Fitting a nanobody to a charged helical surface

How does a protein grip a surface crowded with charged and polar side chains? Each group it buries gives up water and needs a new partner, while the greasy patches in between need side chains of matching shape. That is the problem posed by a largely helical site on a Ryr domain-containing protein (ryanodine receptor Ryr domain) from Lachnospiraceae.

The target sequence: MVEKETEKLSDNMWKDLEQIAENVHNAWAQERLRQGWRYGSIYDRTDKTHPSLIPYGDLTELEKQVDRETALQVIRSLIRLGYRIEKE

The starting nanobody: QVQLVESGGGSVQAGGSLRLSCAASGNTDILAAMGWFRQGPGKEREGVASILLLGGTTYYTDSVKGRFTISQDNAKNTIYLQMNSLKPEDTAMYFCAGGVSGRMFWDDEDDVNYWGRGTQVTVSS

Folding the sequences together gives this model.
Amino acid sequence: MVEKETEKLSDNMWKDLEQIAENVHNAWAQERLRQGWRYGSIYDRTDKTHPSLIPYGDLTELEKQVDRETALQVIRSLIRLGYRIEKE
Amino acid sequence: QVQLVESGGGSVQAGGSLRLSCAASGNTDILAAMGWFRQGPGKEREGVASILLLGGTTYYTDSVKGRFTISQDNAKNTIYLQMNSLKPEDTAMYFCAGGVSGRMFWDDEDDVNYWGRGTQVTVSS
């Protein structure tokens, strides 16, 4: 095996990612609410209802994964642009 | 900017198969999700299948579950839609879609940022 390092996400990194994902959700939800969208159990463009217009903590794991992937894609984009990301 | 180019559409008899491709080019690193929407004659555009590009999680509308498979080749920035057991009701213009947010994953076209021009699929009985 030529893998030089084993990368493990620490509990702190997972907590940080979860907080970023919640912020992603909140920003999306606030903009939808500003545009007149409201919670509804079914997505409906005419009535402007969306089932994910609830607090992040009440989202299913799959819904949270959507927000986690958005956050991770931003991080990946920064790294590919040549940034180095370090936590102090 | 991101450009999406579909290919692989065509005509097929009911029960047949087709494979659609969508190649993404440009600043593709901003995409969190890609997927397929379709619009049949006289119908509204509807989501068909989507994929989260980093983790590979997939989602399908109920009418295509078990028959269609979405997949990706990240080295080529390309997604595919394998369509099996095609039915006349699958006849539609199929559009590739890309989102900078994973929110389009749920077939929410209001969260789509980039559209392809579409490729026609026609299924005859």

All structures and binding outcomes here are a model's predictions, not measurements. Numbering runs sequentially along each chain, without an antibody scheme. Each round makes substitutions in the template, the best design so far. Substituted residues belong to the binder, and the partners they touch belong to the target.

Q: Leu31 hydrogen-bonds through its backbone to target Gln73, Ser101 grazes Thr70, and Asp111 hydrogen-bonds to Trp28 and forms a salt bridge with Arg32. Can we order L31V+S101E+D111G without worrying about losing binding?

A: No, predicted binding drops. Val31 keeps the backbone bond and Glu101 makes only glancing contacts. Gly111 loses both polar links, and binder Trp106 loses contact with target Glu63 and Val66. The missing carboxylate is a plausible cause, but no substitution is tested alone.

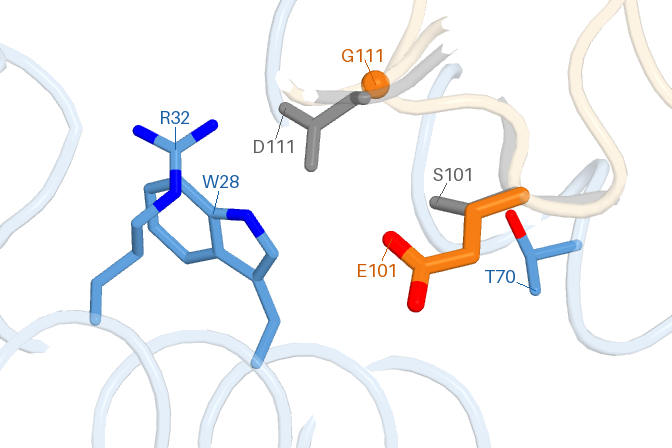
D111G and S101E near target Trp28, Arg32 and Thr70, with old side chains gray, new ones orange and target residues blue. Each close-up shows one of several predicted models, with close polar atoms joined by dashes; only those that persist from model to model count as bonds in the text.

Q: Asp110 hydrogen-bonds to target Tyr43 and pairs with Arg45. Would D110E disrupt binding?

A: No, modelled binding looks undisturbed, and the template stays. Glu110 keeps both links and reaches Trp37, but binder Asp108 loses its bonds to target Arg32 and Tyr43. Gain and loss may cancel.

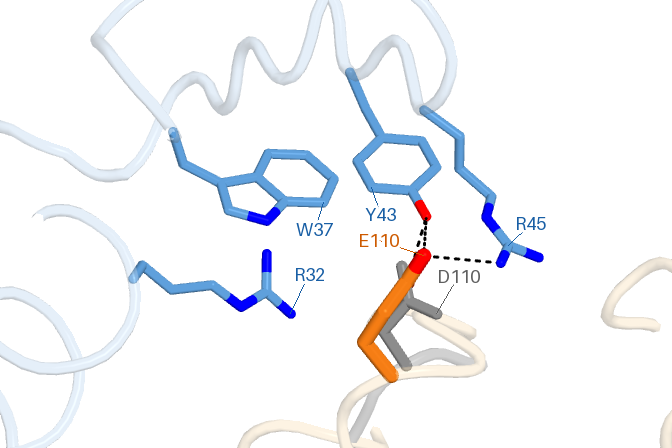
D110E with target Arg32, Trp37, Tyr43 and Arg45.

Q: Leu54 touches target Leu72 and bonds through its backbone to Glu69. Arg103 hydrogen-bonds to His25, lies against Trp28 and pairs with Asp67, while Met104 has no steady partner. Is L54V+R103L+M104Y a stronger binder, a weaker binder, or no change?

A: A far weaker binder, by prediction. The model cannot place it reliably. Leucine cannot replace arginine's salt bridge, which may matter, though the other substitutions could share the blame.

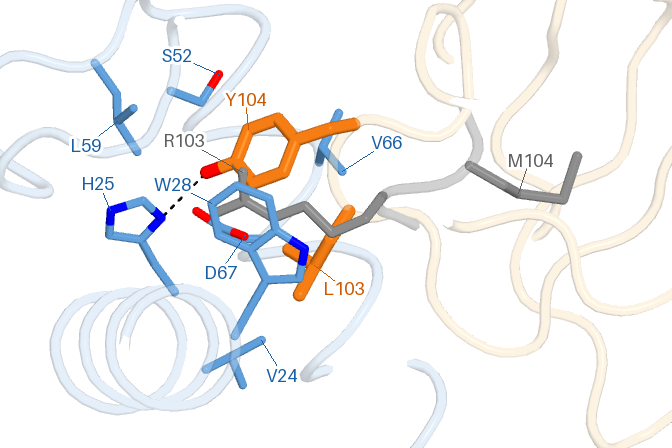
R103L and M104Y near target His25, Trp28, Val66 and Asp67.

Q: Leu52 rests against target Val66 and Glu69. Can we safely order L52Y?

A: No, predicted binding falls sharply, and no dependable complex emerges. Leucine sits close against the helix, where a long, rigid ring probably cannot fit.

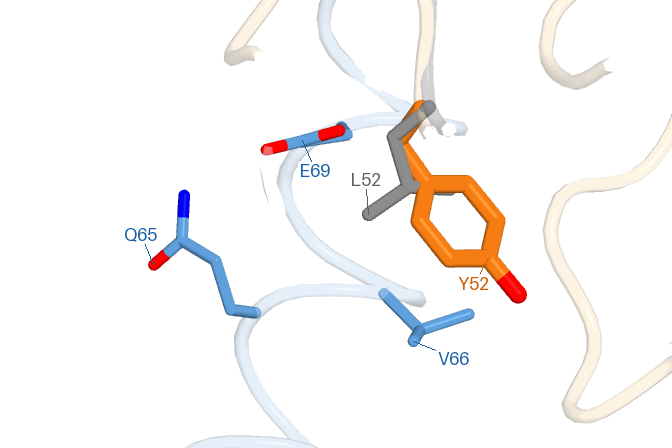
L52Y with target Gln65, Val66 and Glu69.

Q: Ile30 only brushes target Gln73 and Ser77. Would I30V disrupt binding?

A: No, computed binding is about the same. Val30 still brushes Gln73, and the deleted methyl group was probably contributing little.

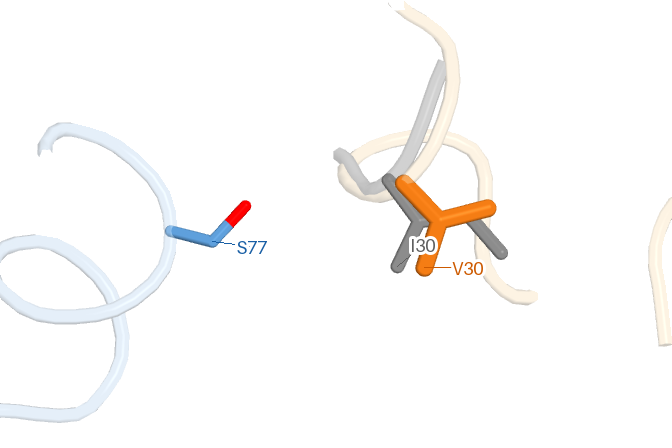
I30V beside target Ser77.

Q: Ile30 skims target Gln73 and Ser77, Leu52 meets Val66 and Glu69, and Leu54 meets Glu69 and Leu72. Where does I30Y+L52Y+L54P belong: stronger, weaker or unchanged?

A: Much weaker in the prediction, with no trustworthy placement. Proline lacks a backbone NH to donate, but L52Y alone already has this effect, so we learn little about the other substitutions.

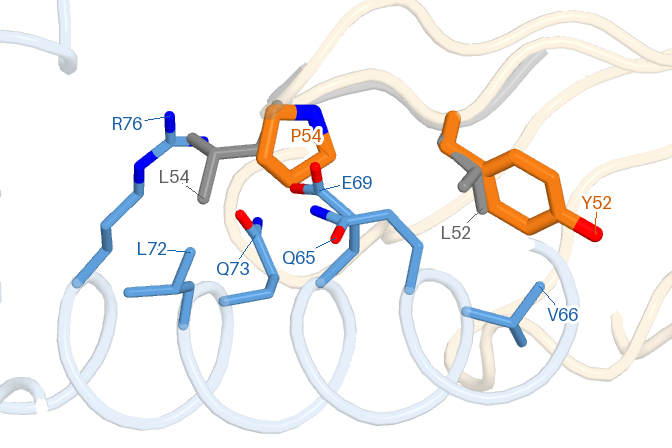
L54P and L52Y near target Val66, Glu69, Leu72 and Arg76.

Q: Gly55 offers only a backbone hydrogen bond to target Glu69. Can we order G55L without fear of losing binding?

A: Yes, binding is predicted to improve, and this becomes the template. Leu55 keeps the bond and nestles among Gln65, Arg68, Glu69 and Leu72. Binder Leu53 gains a backbone bond to Glu69, although binder Asp29 loses those to Gln73 and Ser77. Long polar side chains have hydrocarbon stems, and leucine probably gains by covering these along with Leu72.

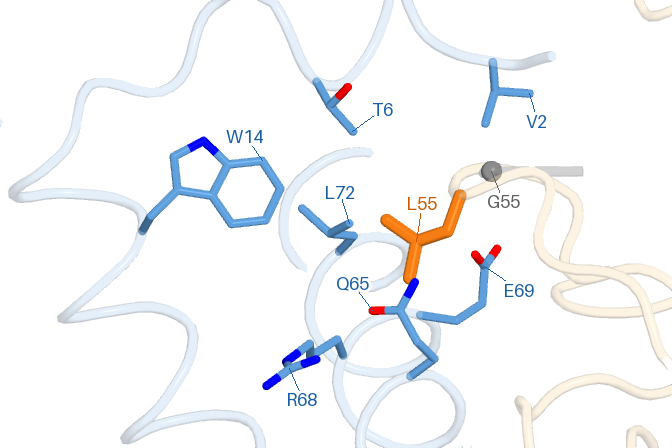
G55L with target Gln65, Arg68, Glu69 and Leu72.

Q: Ala32 sits against target Gln73. Would A32S disrupt binding?

A: No, predicted binding holds, and the template stays. Ser32 makes light contact with Glu69, Thr70 and Gln73. It is probably small enough to fit, but its hydroxyl finds no bond to the target.

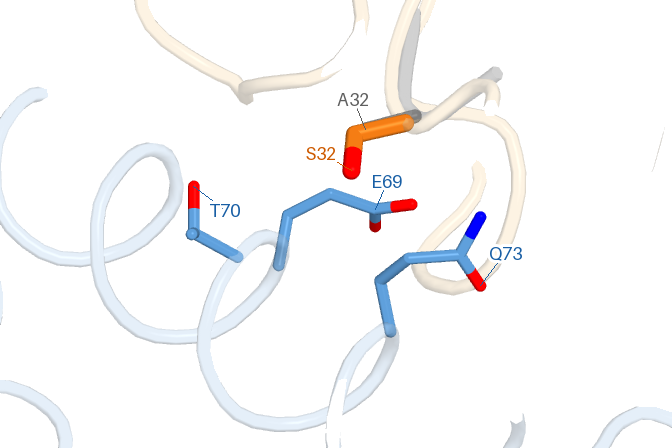
A32S with target Glu69, Thr70 and Gln73.

Q: Gly102 hydrogen-bonds through its backbone to target Thr70. Is G102Y stronger, weaker or no different?

A: Far weaker, the model predicts, and its position on the target becomes uncertain. Glycine lets a backbone approach closely, and a ring likely prevents that.

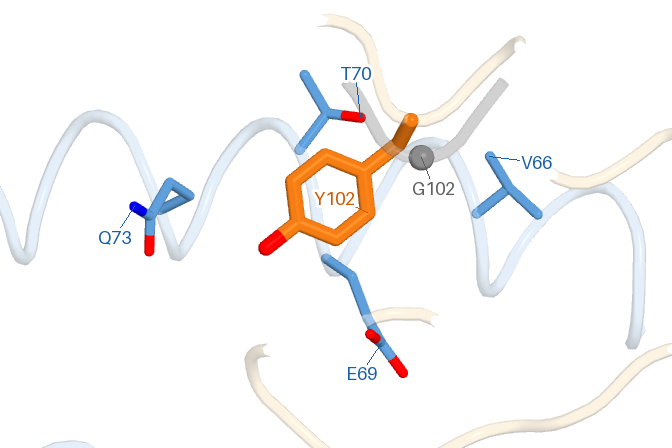
G102Y with target Val66, Glu69, Thr70 and Gln73.

Q: In the Leu55 template, Asp110 still bonds to target Tyr43 and Arg45. Can we order D110E here without worry?

A: Yes, binding is expected to hold steady, so the template stays. Glu110 leans on Arg45 but loses both polar links, suggesting that their exact geometry matters little.

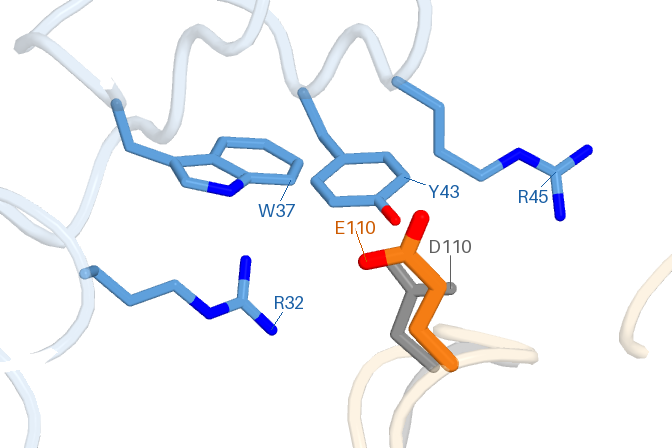
D110E near target Arg32, Trp37, Tyr43 and Arg45.

Q: Leu55 touches target Gln65, Arg68, Glu69 and Leu72. Would L55W disrupt binding?

A: Yes, severely, according to the prediction. Trp55 keeps the backbone bond and its contacts with Gln65 and Glu69, but loses Arg68 and Leu72. A broad, flat indole apparently cannot settle where leucine does, so more hydrophobic bulk need not mean more contact.

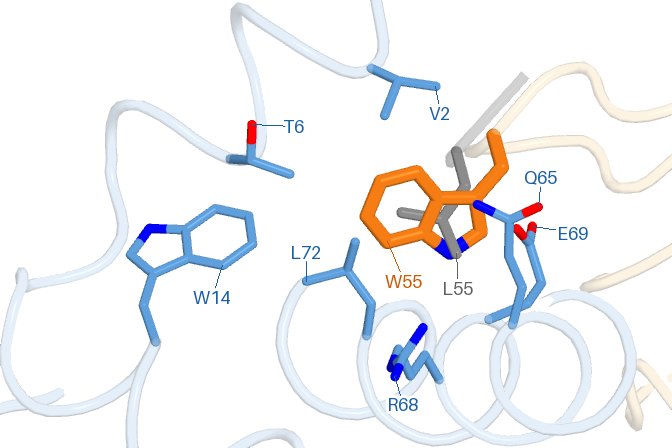
L55W with target Gln65, Arg68, Glu69 and Leu72.

Q: Leu53 bonds to target Glu69 through its backbone. Which bin takes L53I: stronger, weaker or no change?

A: No change is predicted. Ile53 keeps the bond, as we might expect of a backbone contact. Binder Asp108 loses its links to target Arg32 and Tyr43 without evident cost.

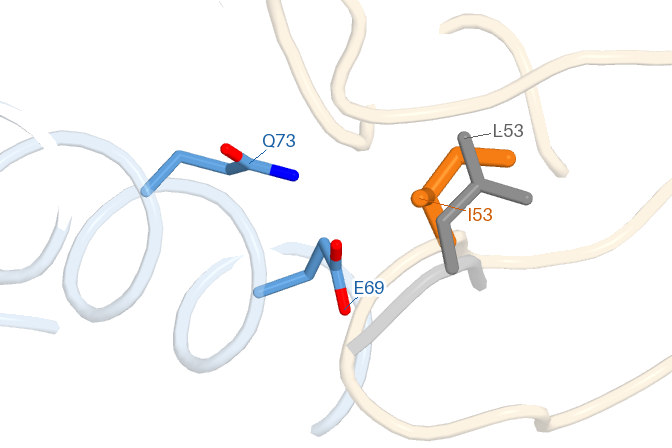
L53I with target Glu69 and Gln73.

Q: Asp29 lies against target Arg80 and forms a salt bridge with it. Can we order D29E without losing binding?

A: Yes, modelled binding holds, with no gain. Glu29 loses the bridge and only skims Gln73, Ser77 and Arg80. An ion pair at the rim competes with water and may be worth little.

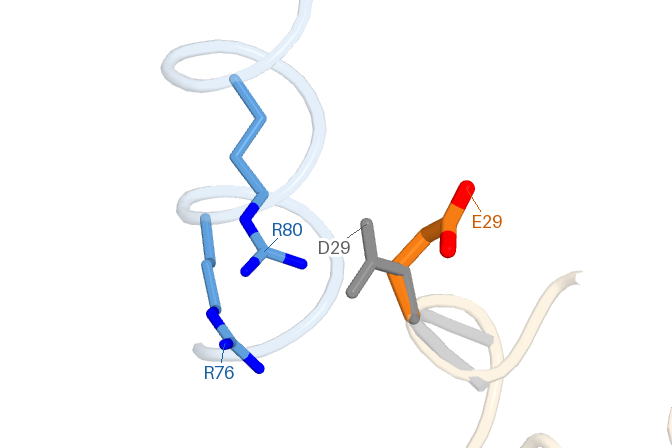
D29E with target Arg76 and Arg80.

Q: Leu54 now touches target Val2, Glu69, Leu72, Gln73 and Arg76, with a backbone bond to Glu69. Would L54I disrupt binding?

A: No, it enhances predicted binding and joins Leu55 in the template. Ile54 keeps everything except Val2. In the binder's CDR1, Ile30 gains a backbone bond to target Gln73, while Leu31 switches its own from Gln73 to Arg76. Branching nearer the backbone may seat the neighbouring loops better.

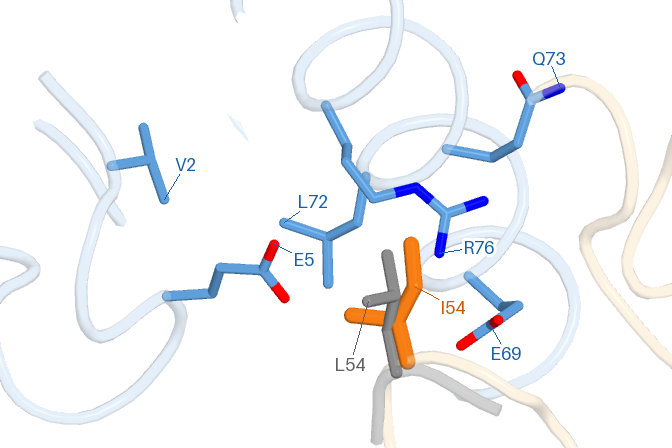
L54I with target Val2, Glu69, Leu72, Gln73 and Arg76.

Q: Gly102 retains its backbone bond to target Thr70 in the Ile54 template. Is G102Y here stronger, weaker or unchanged?

A: Far weaker again, as computed. Tyr102 touches Thr70 but loses the bond. Binder Ile30 and Ala32 let go of target Gln73, while binder Thr57 and Tyr59 pick up Gln65 and Leu62. The ring seems to shift the whole nanobody, fitting the idea that space here is tight.

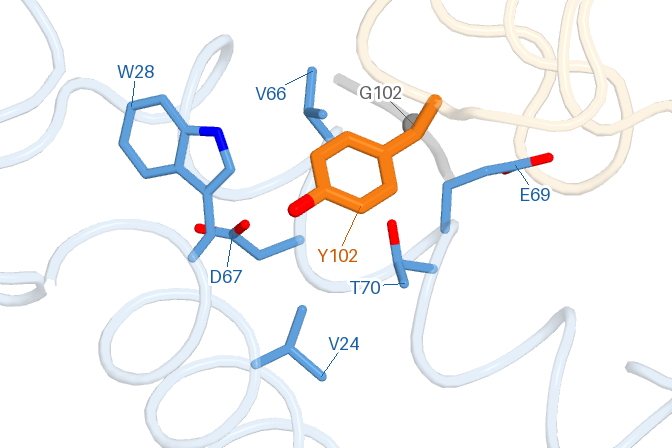
G102Y near target Trp28, Val66, Asp67 and Thr70.

Q: Phe105 covers target Leu62 and Val66, Asp108 touches Tyr43 and hydrogen-bonds to His50, and Asp111 pairs with Arg32. Can we safely order F105L+D108E+D111E?

A: Yes, predicted binding improves, and all three enter the template. Leu105 keeps only Val66. Glu108 holds its partners and lies closer against His50, while Glu111 keeps Arg32 and adds a hydrogen bond to Trp28. Binder Ser101 also bonds to target Thr70, and binder Asp110 pairs with Arg32. The glutamates' longer reach may help, but we cannot apportion the credit.

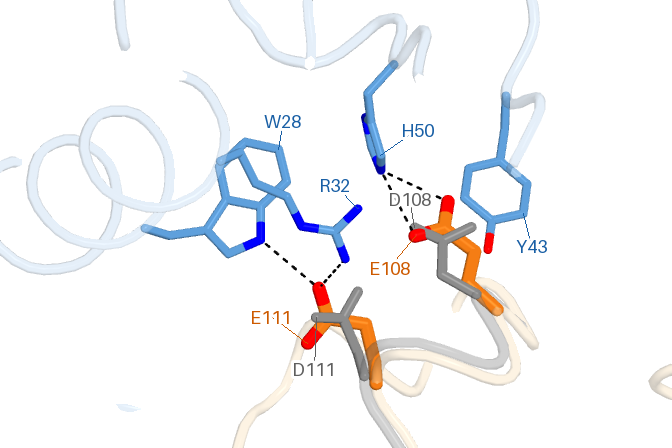
D108E and D111E with target Trp28, Arg32, Tyr43 and His50.

Q: Asp29 pairs with target Arg80, and its backbone now bonds to Arg76 and Ser77. Would D29F disrupt binding?

A: No, predicted binding is essentially unchanged, and Asp29 stays. Phe29 keeps the backbone bonds, adds one to Gln73, and lies against Ser77, Arg80 and Leu81. As with glutamate, the salt bridge appears dispensable.

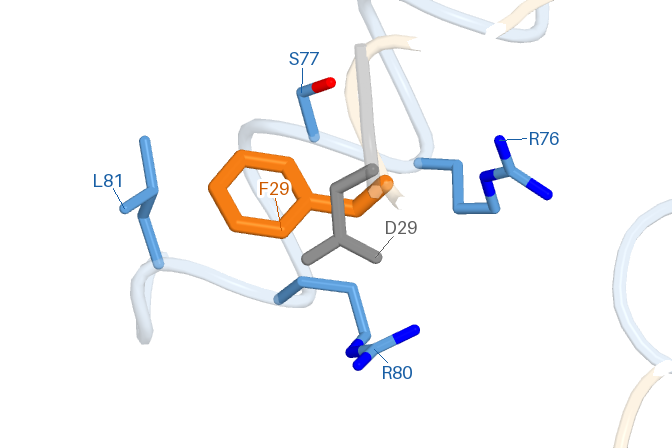
D29F with target Arg76, Ser77, Arg80 and Leu81.

Q: Val100 makes a backbone hydrogen bond to target Gln73. Is V100R stronger, weaker or no change?

A: No change in the model, so Val100 stays. Arg100 loses the bond and just grazes Thr70 and Gln73. The contacts do not explain why this costs nothing.

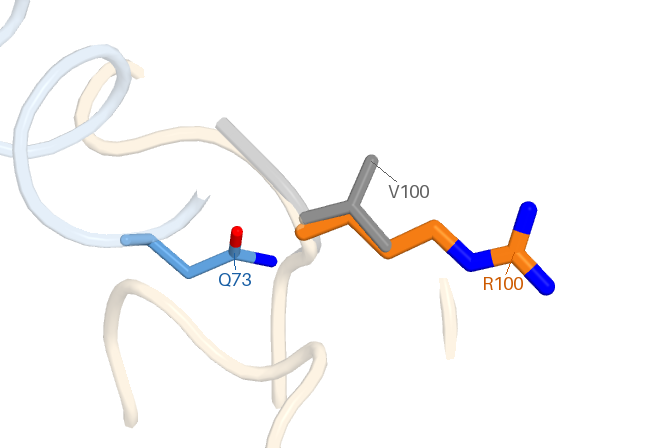
V100R beside target Gln73.

Q: Ile54 touches target Glu69, Leu72, Gln73 and Arg76, with its backbone bonded to Glu69. Can we order I54Y without worrying about binding?

A: No, predicted binding drops, and the template stays. Tyr54 keeps the same partners, but binder Asp29 and Leu31 lose their backbone bonds to target Arg76. The larger ring may disturb how that arginine meets CDR1.

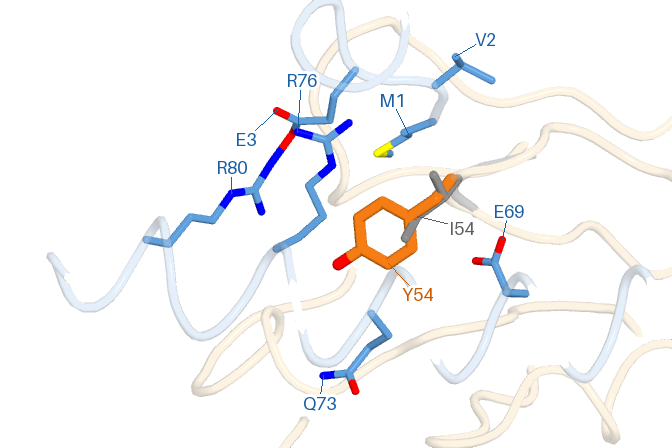
I54Y with target Glu69, Gln73, Arg76 and Arg80.

The best design carries L54I+G55L+F105L+D108E+D111E. It is predicted to bind far better than the start, and its interface is modelled with confidence.

Its sequence: QVQLVESGGGSVQAGGSLRLSCAASGNTDILAAMGWFRQGPGKEREGVASILLILGTTYYTDSVKGRFTISQDNAKNTIYLQMNSLKPEDTAMYFCAGGVSGRMLWDEEDEVNYWGRGTQVTVSS

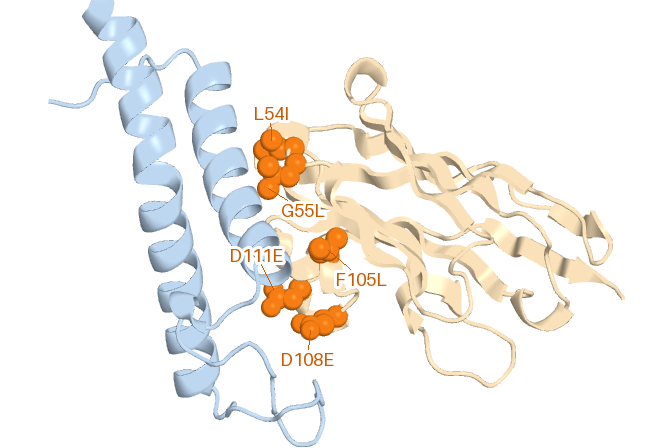
The whole final complex, with the target pale blue, the binder pale orange and side chains that differ from the start as orange spheres.

What, then, does this target want? Along its helix, the predictions favor medium-sized aliphatic side chains in the binder's CDR2: leucine at 52, isoleucine at 54 and leucine at 55. These cover the stretch from target Gln65 to Arg76, while the backbone of binder positions 53 to 55 bonds to Glu69. In CDR3 the predictions favor keeping Gly102 close to target Thr70.

The favored design also sets binder Arg103 against target Trp28 and Asp67, and binder Leu105 and Trp106 over target Val66. Its acidic Glu108, Asp110 and Glu111 face target His50, Tyr43, Arg32 and Trp28. These roles are less certain, since of these positions only 110 is varied alone.

Binder positions 29, 30, 32, 53, 100 and 110 tolerate the single substitutions tried, with no predicted gain. What the predictions warn against is large aromatic side chains at 52, 54, 55 and 102 and, more tentatively, removing the charges at 103 and 111.